# Substitutions in a nanobody against an Emticicia DUF7683 protein

The target, a DUF7683 domain-containing protein from Emticicia: MEEVQRIIAYYNKESEDLVGEYPINLSLDILNTIFVPSPEDDIHLYFVYEIKENQATVLKKYTNIEFDFSNYSYFLECYNVSS

The starting binder, a nanobody: QVQLQESGGGLVQAGGSLRLSCAASERNFENYAMGWFRQGPGKEREFAAAIIVINRRKYYADSVKGRFTISRDNDKNTVYLQMNSLKPDDTAVYYCAALLYKGGLPPRDLEEYDYWGQGTQVTVSS

Modelled complex:
Amino acid sequence: MEEVQRIIAYYNKESEDLVGEYPINLSLDILNTIFVPSPEDDIHLYFVYEIKENQATVLKKYTNIEFDFSNYSYFLECYNVSS
Amino acid sequence: QVQLQESGGGLVQAGGSLRLSCAASERNFENYAMGWFRQGPGKEREFAAAIIVINRRKYYADSVKGRFTISRDNDKNTVYLQMNSLKPDDTAVYYCAALLYKGGLPPRDLEEYDYWGQGTQVTVSS
């Protein structure tokens, strides 16, 4: 994947339906302070990563997202731009 | 290395229901997409449904939307395909497949899937 758009997507916990997404434009340097690559060779964070309260605490410093973990699950996701 | 075992196939009358299961040998599946593909008599293997394990995002072929539901078990490395309102055209060998999902495109392309089960026969009689 040469050119990507990262988003924070959120899903209804009960229905599991996608509710919405926030495009994000954070550098890998910042994202790597928040997420640990898993598997460890995913250094560009292309995989899907769950955002829990500890990641949200840091992400709030860079985004205007109001996290509501009572109702939603949040994920960092990566998609091709030119598709 | 991932090993997949399907179960739950069988013979059912049109309008009936079946639930397929796919048990995976690997317990750490969160980085995978799990898919169901099917091959009817004289046909190519085709996409039916997939789920991204970690966020549970689901994808369906148009031919099964509203009738089939893919899901996963929180406590087990097991994926399910609930098949309702079955039609004779749903007769096929159903294969479970797994793909180490690195984002980008929806996981619908059978050529992207690295691991496959042996398949389970579903036969829908009129």

Residues are numbered sequentially along each chain, not by an antibody scheme. The target site combines strand residues, including Tyr11, Glu21, Phe75 and Glu77 to Asn80, with loops bearing Glu16, Phe47 and Val48. The binder meets it with all three binding loops, CDR1 to CDR3. Every structure and binding change here is computed, not observed.

## Arginine 57 to aspartate, leucine 105 to tyrosine

Should changing arginine 57 to aspartate and leucine 105 to tyrosine weaken binding?

Result: Yes, predicted binding is far worse than at the start. In CDR2, Arg57 hydrogen-bonds to target Tyr79, while Leu105 in CDR3 only grazes target Asn80. The variant has no reliable pose. Aspartate may be repelled by nearby target Glu77, but either substitution could be responsible.

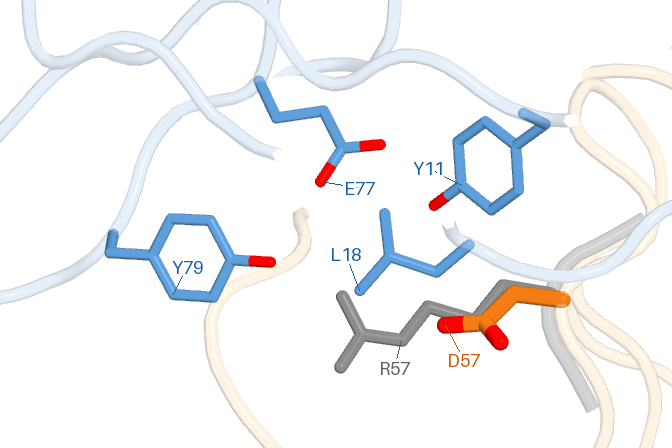
Arginine 57 to aspartate near target Tyr11, Glu77 and Tyr79, with the old side chain gray, the new one orange and the target's residues blue. In every panel, a dashed line is a polar contact in that particular model; only those that persist from model to model count as bonds in the text.

## Lysine 58 to arginine

Does lysine 58 to arginine leave affinity intact?

Result: Yes, predicted affinity is about the same. Lys58 in CDR2 just brushes target Glu16, whereas arginine forms a salt bridge with it. That brings no clear gain, and the starting design stays.

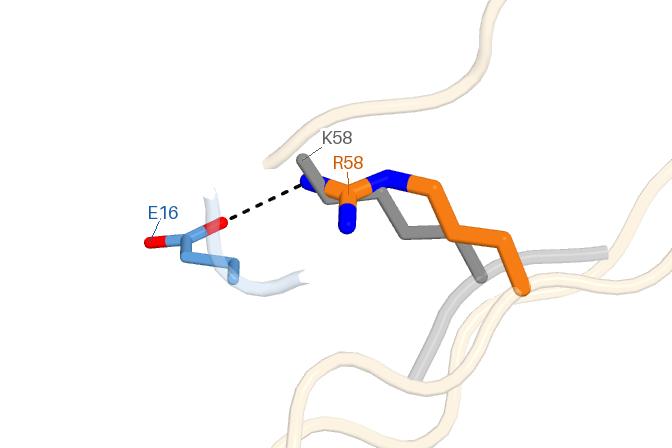
Lysine 58 to arginine beside target Glu16.

## Tyrosine 101 to isoleucine

Does tyrosine 101 to isoleucine favor binding or disfavor it?

Result: It is predicted to disfavor it strongly. Tyr101 in CDR3 makes only glancing contact with target Phe47, yet isoleucine leaves the binder without a dependable pose. So small a contact does not explain the loss; the tyrosine may support the loop's shape.

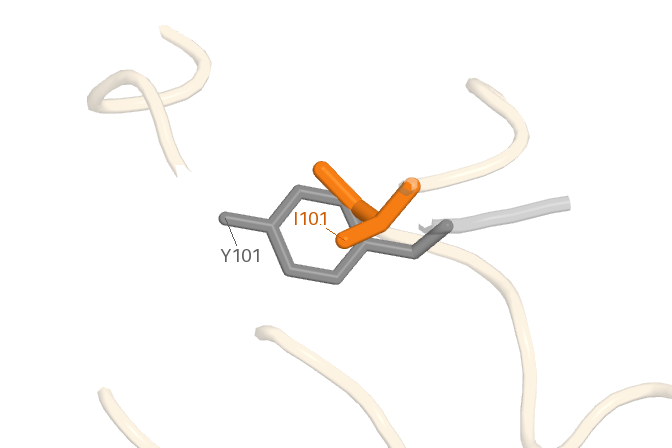
Tyrosine 101 to isoleucine, with no target residue close enough to draw.

## Asparagine 31 to phenylalanine

Is asparagine 31 to phenylalanine expected to enhance or reduce affinity?

Result: It is expected to enhance it. Asn31 in CDR1 lies against target Phe47. Phenylalanine keeps that contact and also reaches target Ser38 and Pro39, its ring probably covering this largely nonpolar patch better than a small amide can. This becomes the best design so far.

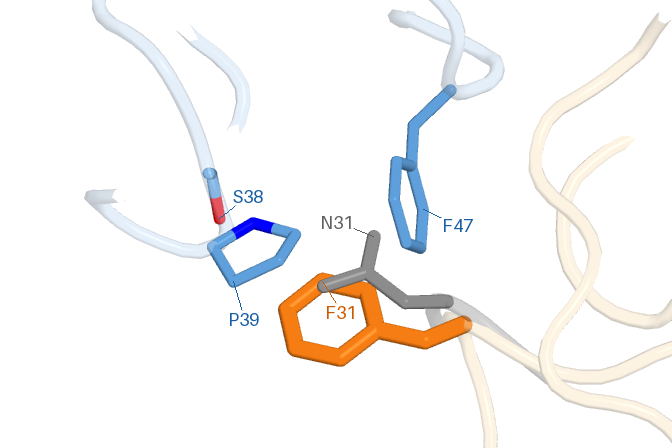
Asparagine 31 to phenylalanine against target Ser38, Pro39 and Phe47.

## Lysine 58 to arginine, with Phe31

With Phe31 in place, is binding lower or higher after lysine 58 to arginine?

Result: Lower, by prediction. In the best design so far, Lys58 already forms a salt bridge with target Glu16. Arginine keeps it and adds a hydrogen bond to that residue's backbone, while binder Ile54 gains contact with target Phe75. These additions do not account for the decline. Lysine stays.

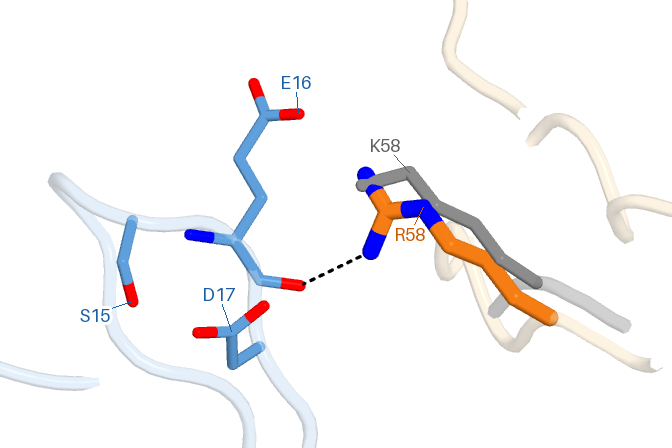
Lysine 58 to arginine near target Ser15, Glu16 and Asp17.

## Isoleucine 52 to phenylalanine, glycine 104 to glutamate

If we change isoleucine 52 to phenylalanine and glycine 104 to glutamate, do we lose affinity?

Result: Yes, predicted affinity falls sharply. Ile52 in CDR2 sits at the fringe of target Val48, and Gly104 in CDR3 makes backbone hydrogen bonds with target Cys78 and Asn80. No convincing pose remains. A side chain at 104 may crowd this strand pairing, though the bulkier residue at 52 could also contribute.

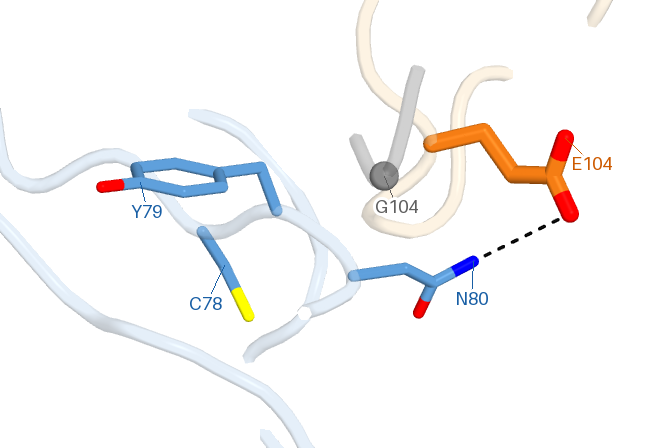
Glycine 104 to glutamate beside target Cys78, Tyr79 and Asn80.

## Glycine 104 to proline

Should glycine 104 to proline bind worse than the best design so far?

Result: Yes, far worse in the model. Proline touches target Val4, Tyr46, Cys78, Tyr79 and Asn80 and keeps the backbone bond to Asn80, but loses the one to Cys78, consistent with its lack of an amide hydrogen. Despite some new contacts elsewhere, binder Phe31 leaves target Ser38 and Pro39, and binder Arg57 stops resting on target Tyr11. The added packing apparently cannot make up for the disturbed fit.

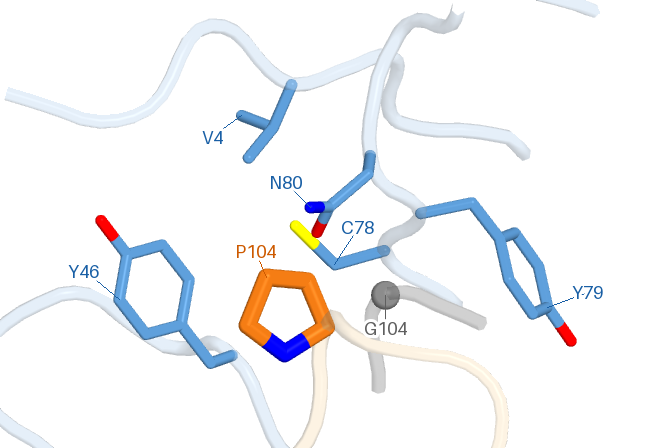
Glycine 104 to proline among target Val4, Tyr46, Cys78, Tyr79 and Asn80.

## Asparagine 55 to tyrosine, tyrosine 101 to leucine

Do asparagine 55 to tyrosine and tyrosine 101 to leucine leave affinity intact?

Result: No, computed affinity drops steeply. Asn55 in CDR2 hydrogen-bonds to target Tyr11 and Glu77 and nestles against Tyr11, Val48 and Phe75; binder Tyr101 here rests on target Val48. The variant cannot be placed with confidence. Tyrosine may be too large for position 55, but losing Tyr101 could be enough by itself.

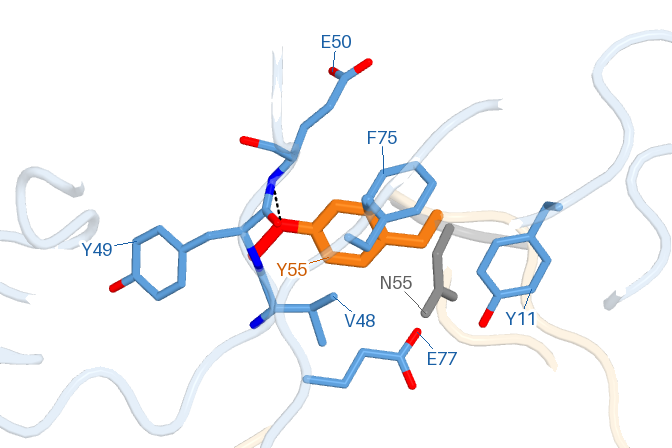
Asparagine 55 to tyrosine near target Tyr11, Val48, Phe75 and Glu77.

## Lysine 58 to threonine

Does lysine 58 to threonine favor binding or disfavor it?

Result: It heavily disfavors predicted binding. The salt bridge to target Glu16 disappears, and the short, neutral threonine finds no lasting contact. Positive charge and reach probably matter beside this acidic loop, although arginine shows that they do not guarantee lysine's performance.

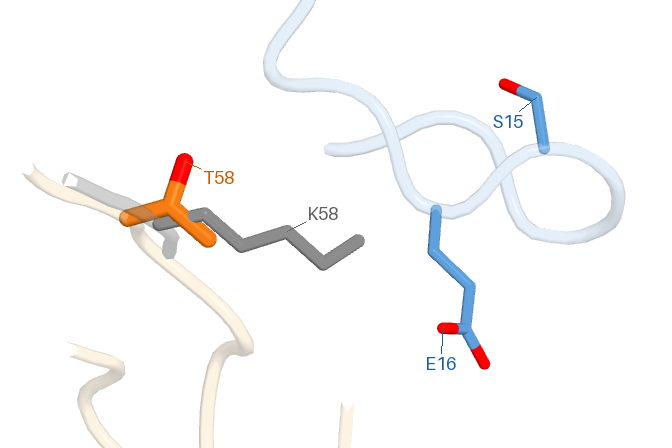
Lysine 58 to threonine near target Ser15 and Glu16.

## Arginine 56 to glutamine, leucine 100 to asparagine

Are arginine 56 to glutamine and leucine 100 to asparagine expected to enhance or reduce affinity?

Result: They are expected to reduce it greatly. Arg56 in CDR2 lies along target Glu16 and forms a salt bridge with it, while Leu100 in CDR3 leans on target Phe47. The variant has no trustworthy pose. It gives up a charge and a hydrophobic side chain together, so the two effects cannot be separated.

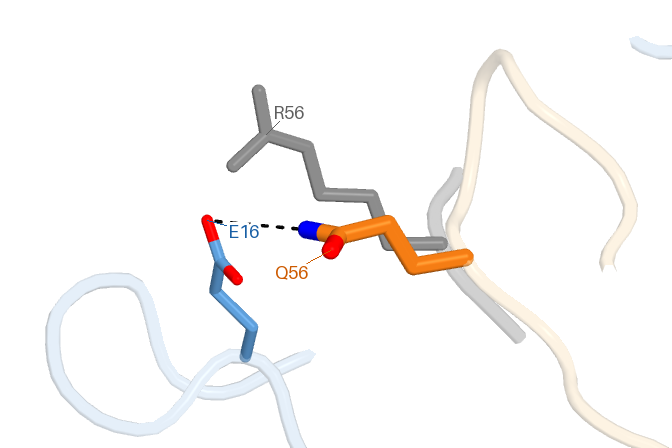
Arginine 56 to glutamine beside target Glu16.

## Arginine 57 to histidine, tyrosine 101 to alanine

Is binding lower or higher after arginine 57 to histidine and tyrosine 101 to alanine?

Result: Much lower, as modelled. In the best design so far, Arg57 hydrogen-bonds to target Tyr11, lies against Tyr11 and Leu18, and forms salt bridges with Glu21 and Glu77. Histidine is shorter and mostly neutral, and alanine removes the ring that meets target Val48. Either could explain why no credible pose emerges.

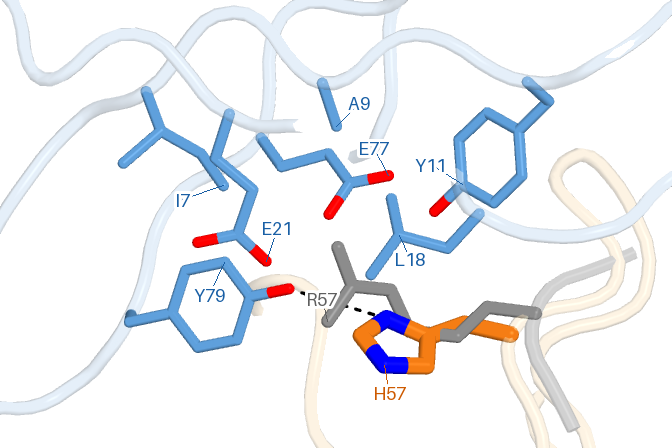
Arginine 57 to histidine near target Tyr11, Leu18, Glu21 and Glu77.

## Glycine 104 to alanine

If we change glycine 104 to alanine, do we lose affinity?

Result: Yes, predicted affinity falls. Alanine retains the backbone hydrogen bond to target Asn80 but loses the one to Cys78. Even a methyl group seems to disturb the pairing, which may depend on glycine's small size or flexibility.

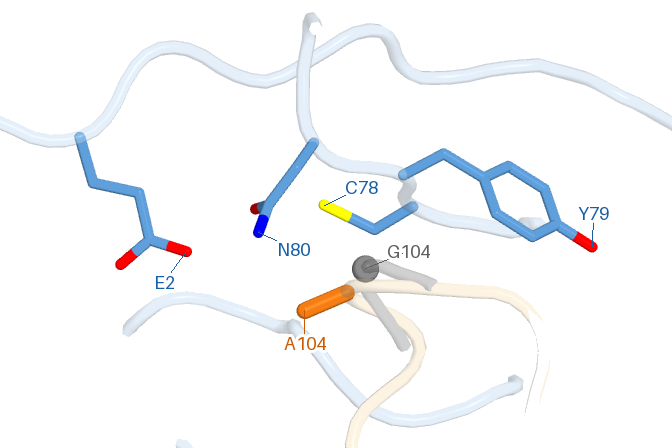
Glycine 104 to alanine beside target Cys78, Tyr79 and Asn80.

## Arginine 56 to serine, leucine 100 to tyrosine

Should arginine 56 to serine and leucine 100 to tyrosine bind worse than the best design so far?

Result: No, the pair is predicted to bind better. Ser56 still touches target Glu16 but without a salt bridge. Binder Arg72, in the framework, now pairs with Glu16, and binder Lys58 with target Asp17. Tyr100 takes over leucine's contact with target Phe47. Rearranged charges or aromatic packing may help, but neither substitution is tested alone. Both are carried forward.

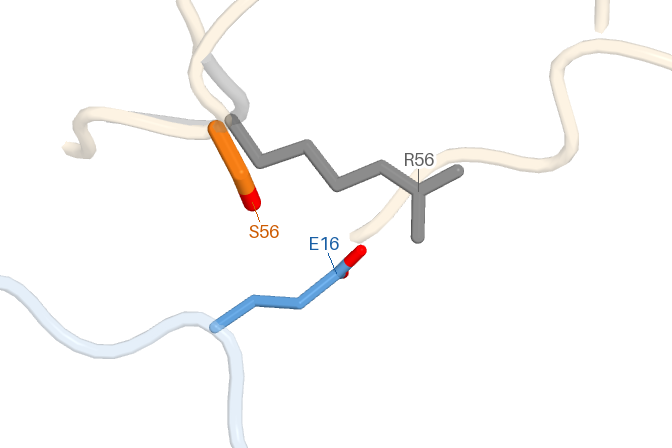
Arginine 56 to serine beside target Glu16.

## Arginine 57 to tyrosine

Does arginine 57 to tyrosine leave affinity intact?

Result: No, predicted affinity drops dramatically, and the pose becomes uncertain. Arg57 hydrogen-bonds to target Tyr11 and Tyr79, contacts Leu18, and pairs with Glu21 and Glu77. Tyrosine can pack and hydrogen-bond but cannot form salt bridges. This lone substitution suggests that the site needs arginine's charge and reach.

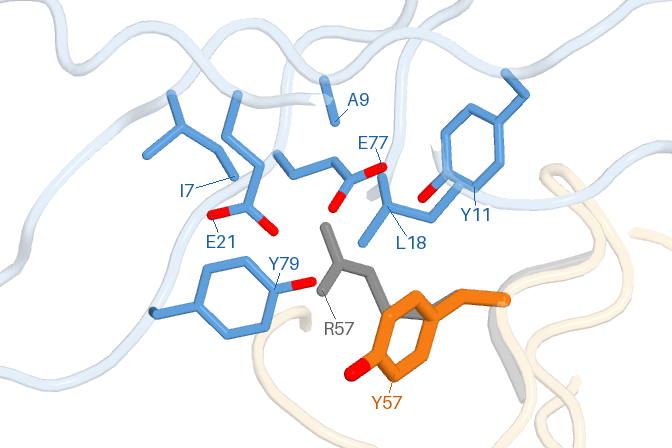
Arginine 57 to tyrosine, laid onto the earlier pose near target Tyr11, Glu21, Glu77 and Tyr79.

## Tyrosine 101 to isoleucine, with Phe31, Ser56 and Tyr100

In this background, does tyrosine 101 to isoleucine favor binding or disfavor it?

Result: It strongly disfavors it in the prediction. Tyr101 only skims target Phe47 and Tyr79. Isoleucine settles against Phe47, and binder Tyr59 and Leu105 gain contacts with Tyr79. However, binder Lys102 leaves Phe47, and Gly104 loses both backbone bonds to the target. The tyrosine probably helps hold CDR3 in position.

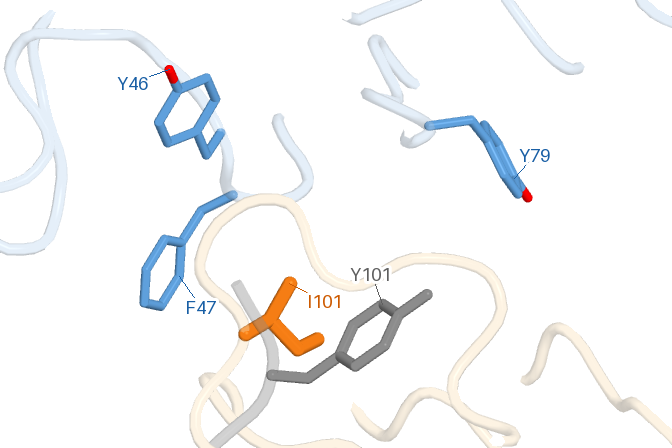
Tyrosine 101 to isoleucine near target Tyr46, Phe47 and Tyr79.

## Asparagine 55 to serine

Is asparagine 55 to serine expected to enhance or reduce affinity?

Result: It is expected to enhance it. Serine keeps the hydrogen bond to target Tyr11 and the packing against Tyr11 and Phe75, but gives up Glu77 and Val48. Binder Ser56 also loses touch with target Glu16. The contacts alone do not explain the gain; a smaller polar residue may fit more easily. This is now the best design so far.

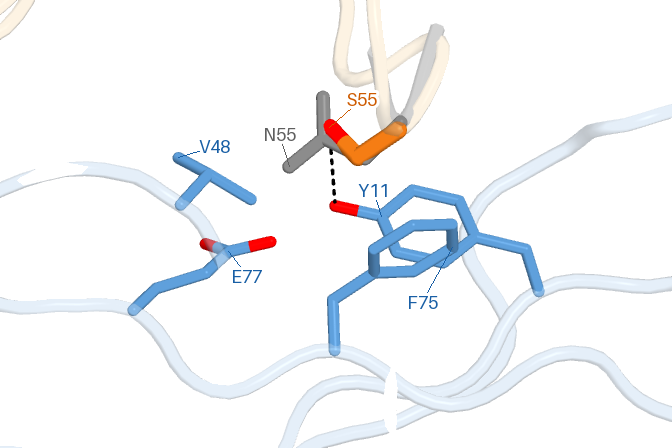
Asparagine 55 to serine near target Tyr11, Val48, Phe75 and Glu77.

## Arginine 57 to serine, tyrosine 101 to phenylalanine

Is binding lower or higher after arginine 57 to serine and tyrosine 101 to phenylalanine?

Result: Far lower by prediction, with no reliable pose. Serine cannot reproduce the salt bridges from Arg57 to target Glu21 and Glu77, while phenylalanine retains the kind of ring that meets target Val48. Losing arginine is the likelier cause, but a role for the Tyr101 hydroxyl remains possible.

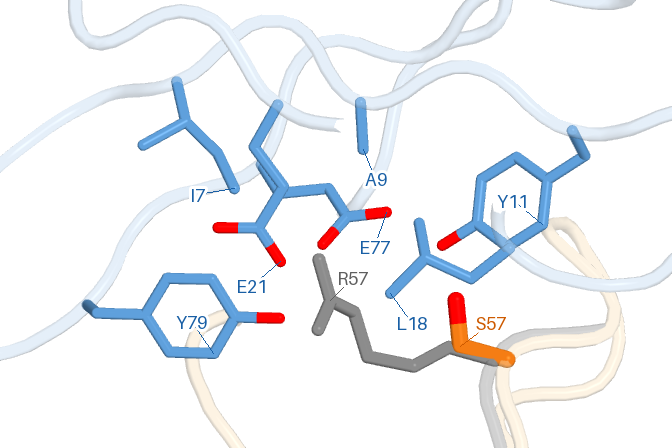
Arginine 57 to serine, laid onto the earlier pose near target Tyr11, Glu21, Glu77 and Tyr79.

## What this target wants from a binder

The best design overall carries Phe31, Ser55, Ser56 and Tyr100: QVQLQESGGGLVQAGGSLRLSCAASERNFEFYAMGWFRQGPGKEREFAAAIIVISSRKYYADSVKGRFTISRDNDKNTVYLQMNSLKPDDTAVYYCAALYYKGGLPPRDLEEYDYWGQGTQVTVSS

It is predicted to bind far better than the start, with a confidently modelled interface.

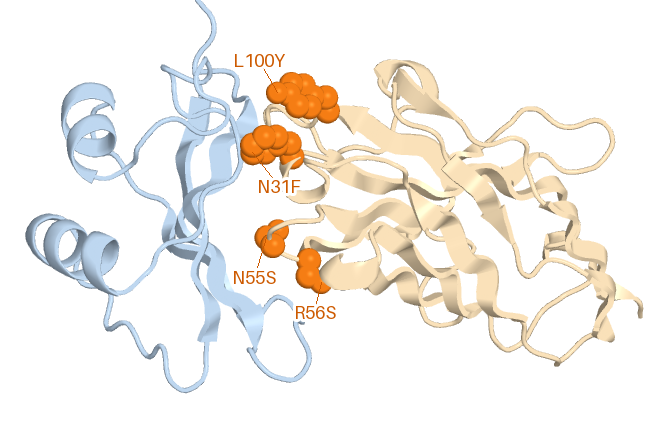
The whole final complex, with the target pale blue, the binder pale orange and side chains that differ from the start as orange spheres.

Around target Phe47, the predictions favor aromatic binder residues: Phe31, which also covers Ser38 and Pro39, and Tyr100, supported only in combination with Ser56. Binder Lys102 adds packing there. At target Tyr11 and Phe75, they favor a small hydrogen-bonding residue at 55, beside binder Ile54 on target Val48 and Phe75.

The target's acidic residues are best met by long, positive side chains: binder Arg57 for Glu21 and Glu77, Lys58 for Asp17 and Arg72 for Glu16. Binder Arg57 and Tyr59 also hydrogen-bond to target Tyr79. In CDR3, the predictions favor Gly104 for backbone pairing with target Cys78 and Asn80, and Tyr101 as a likely support for the loop.

They argue against replacing Arg57, shortening and neutralizing Lys58, putting an aliphatic residue at 101 or adding a side chain at 104. Extra contacts alone are a poor guide to predicted affinity here.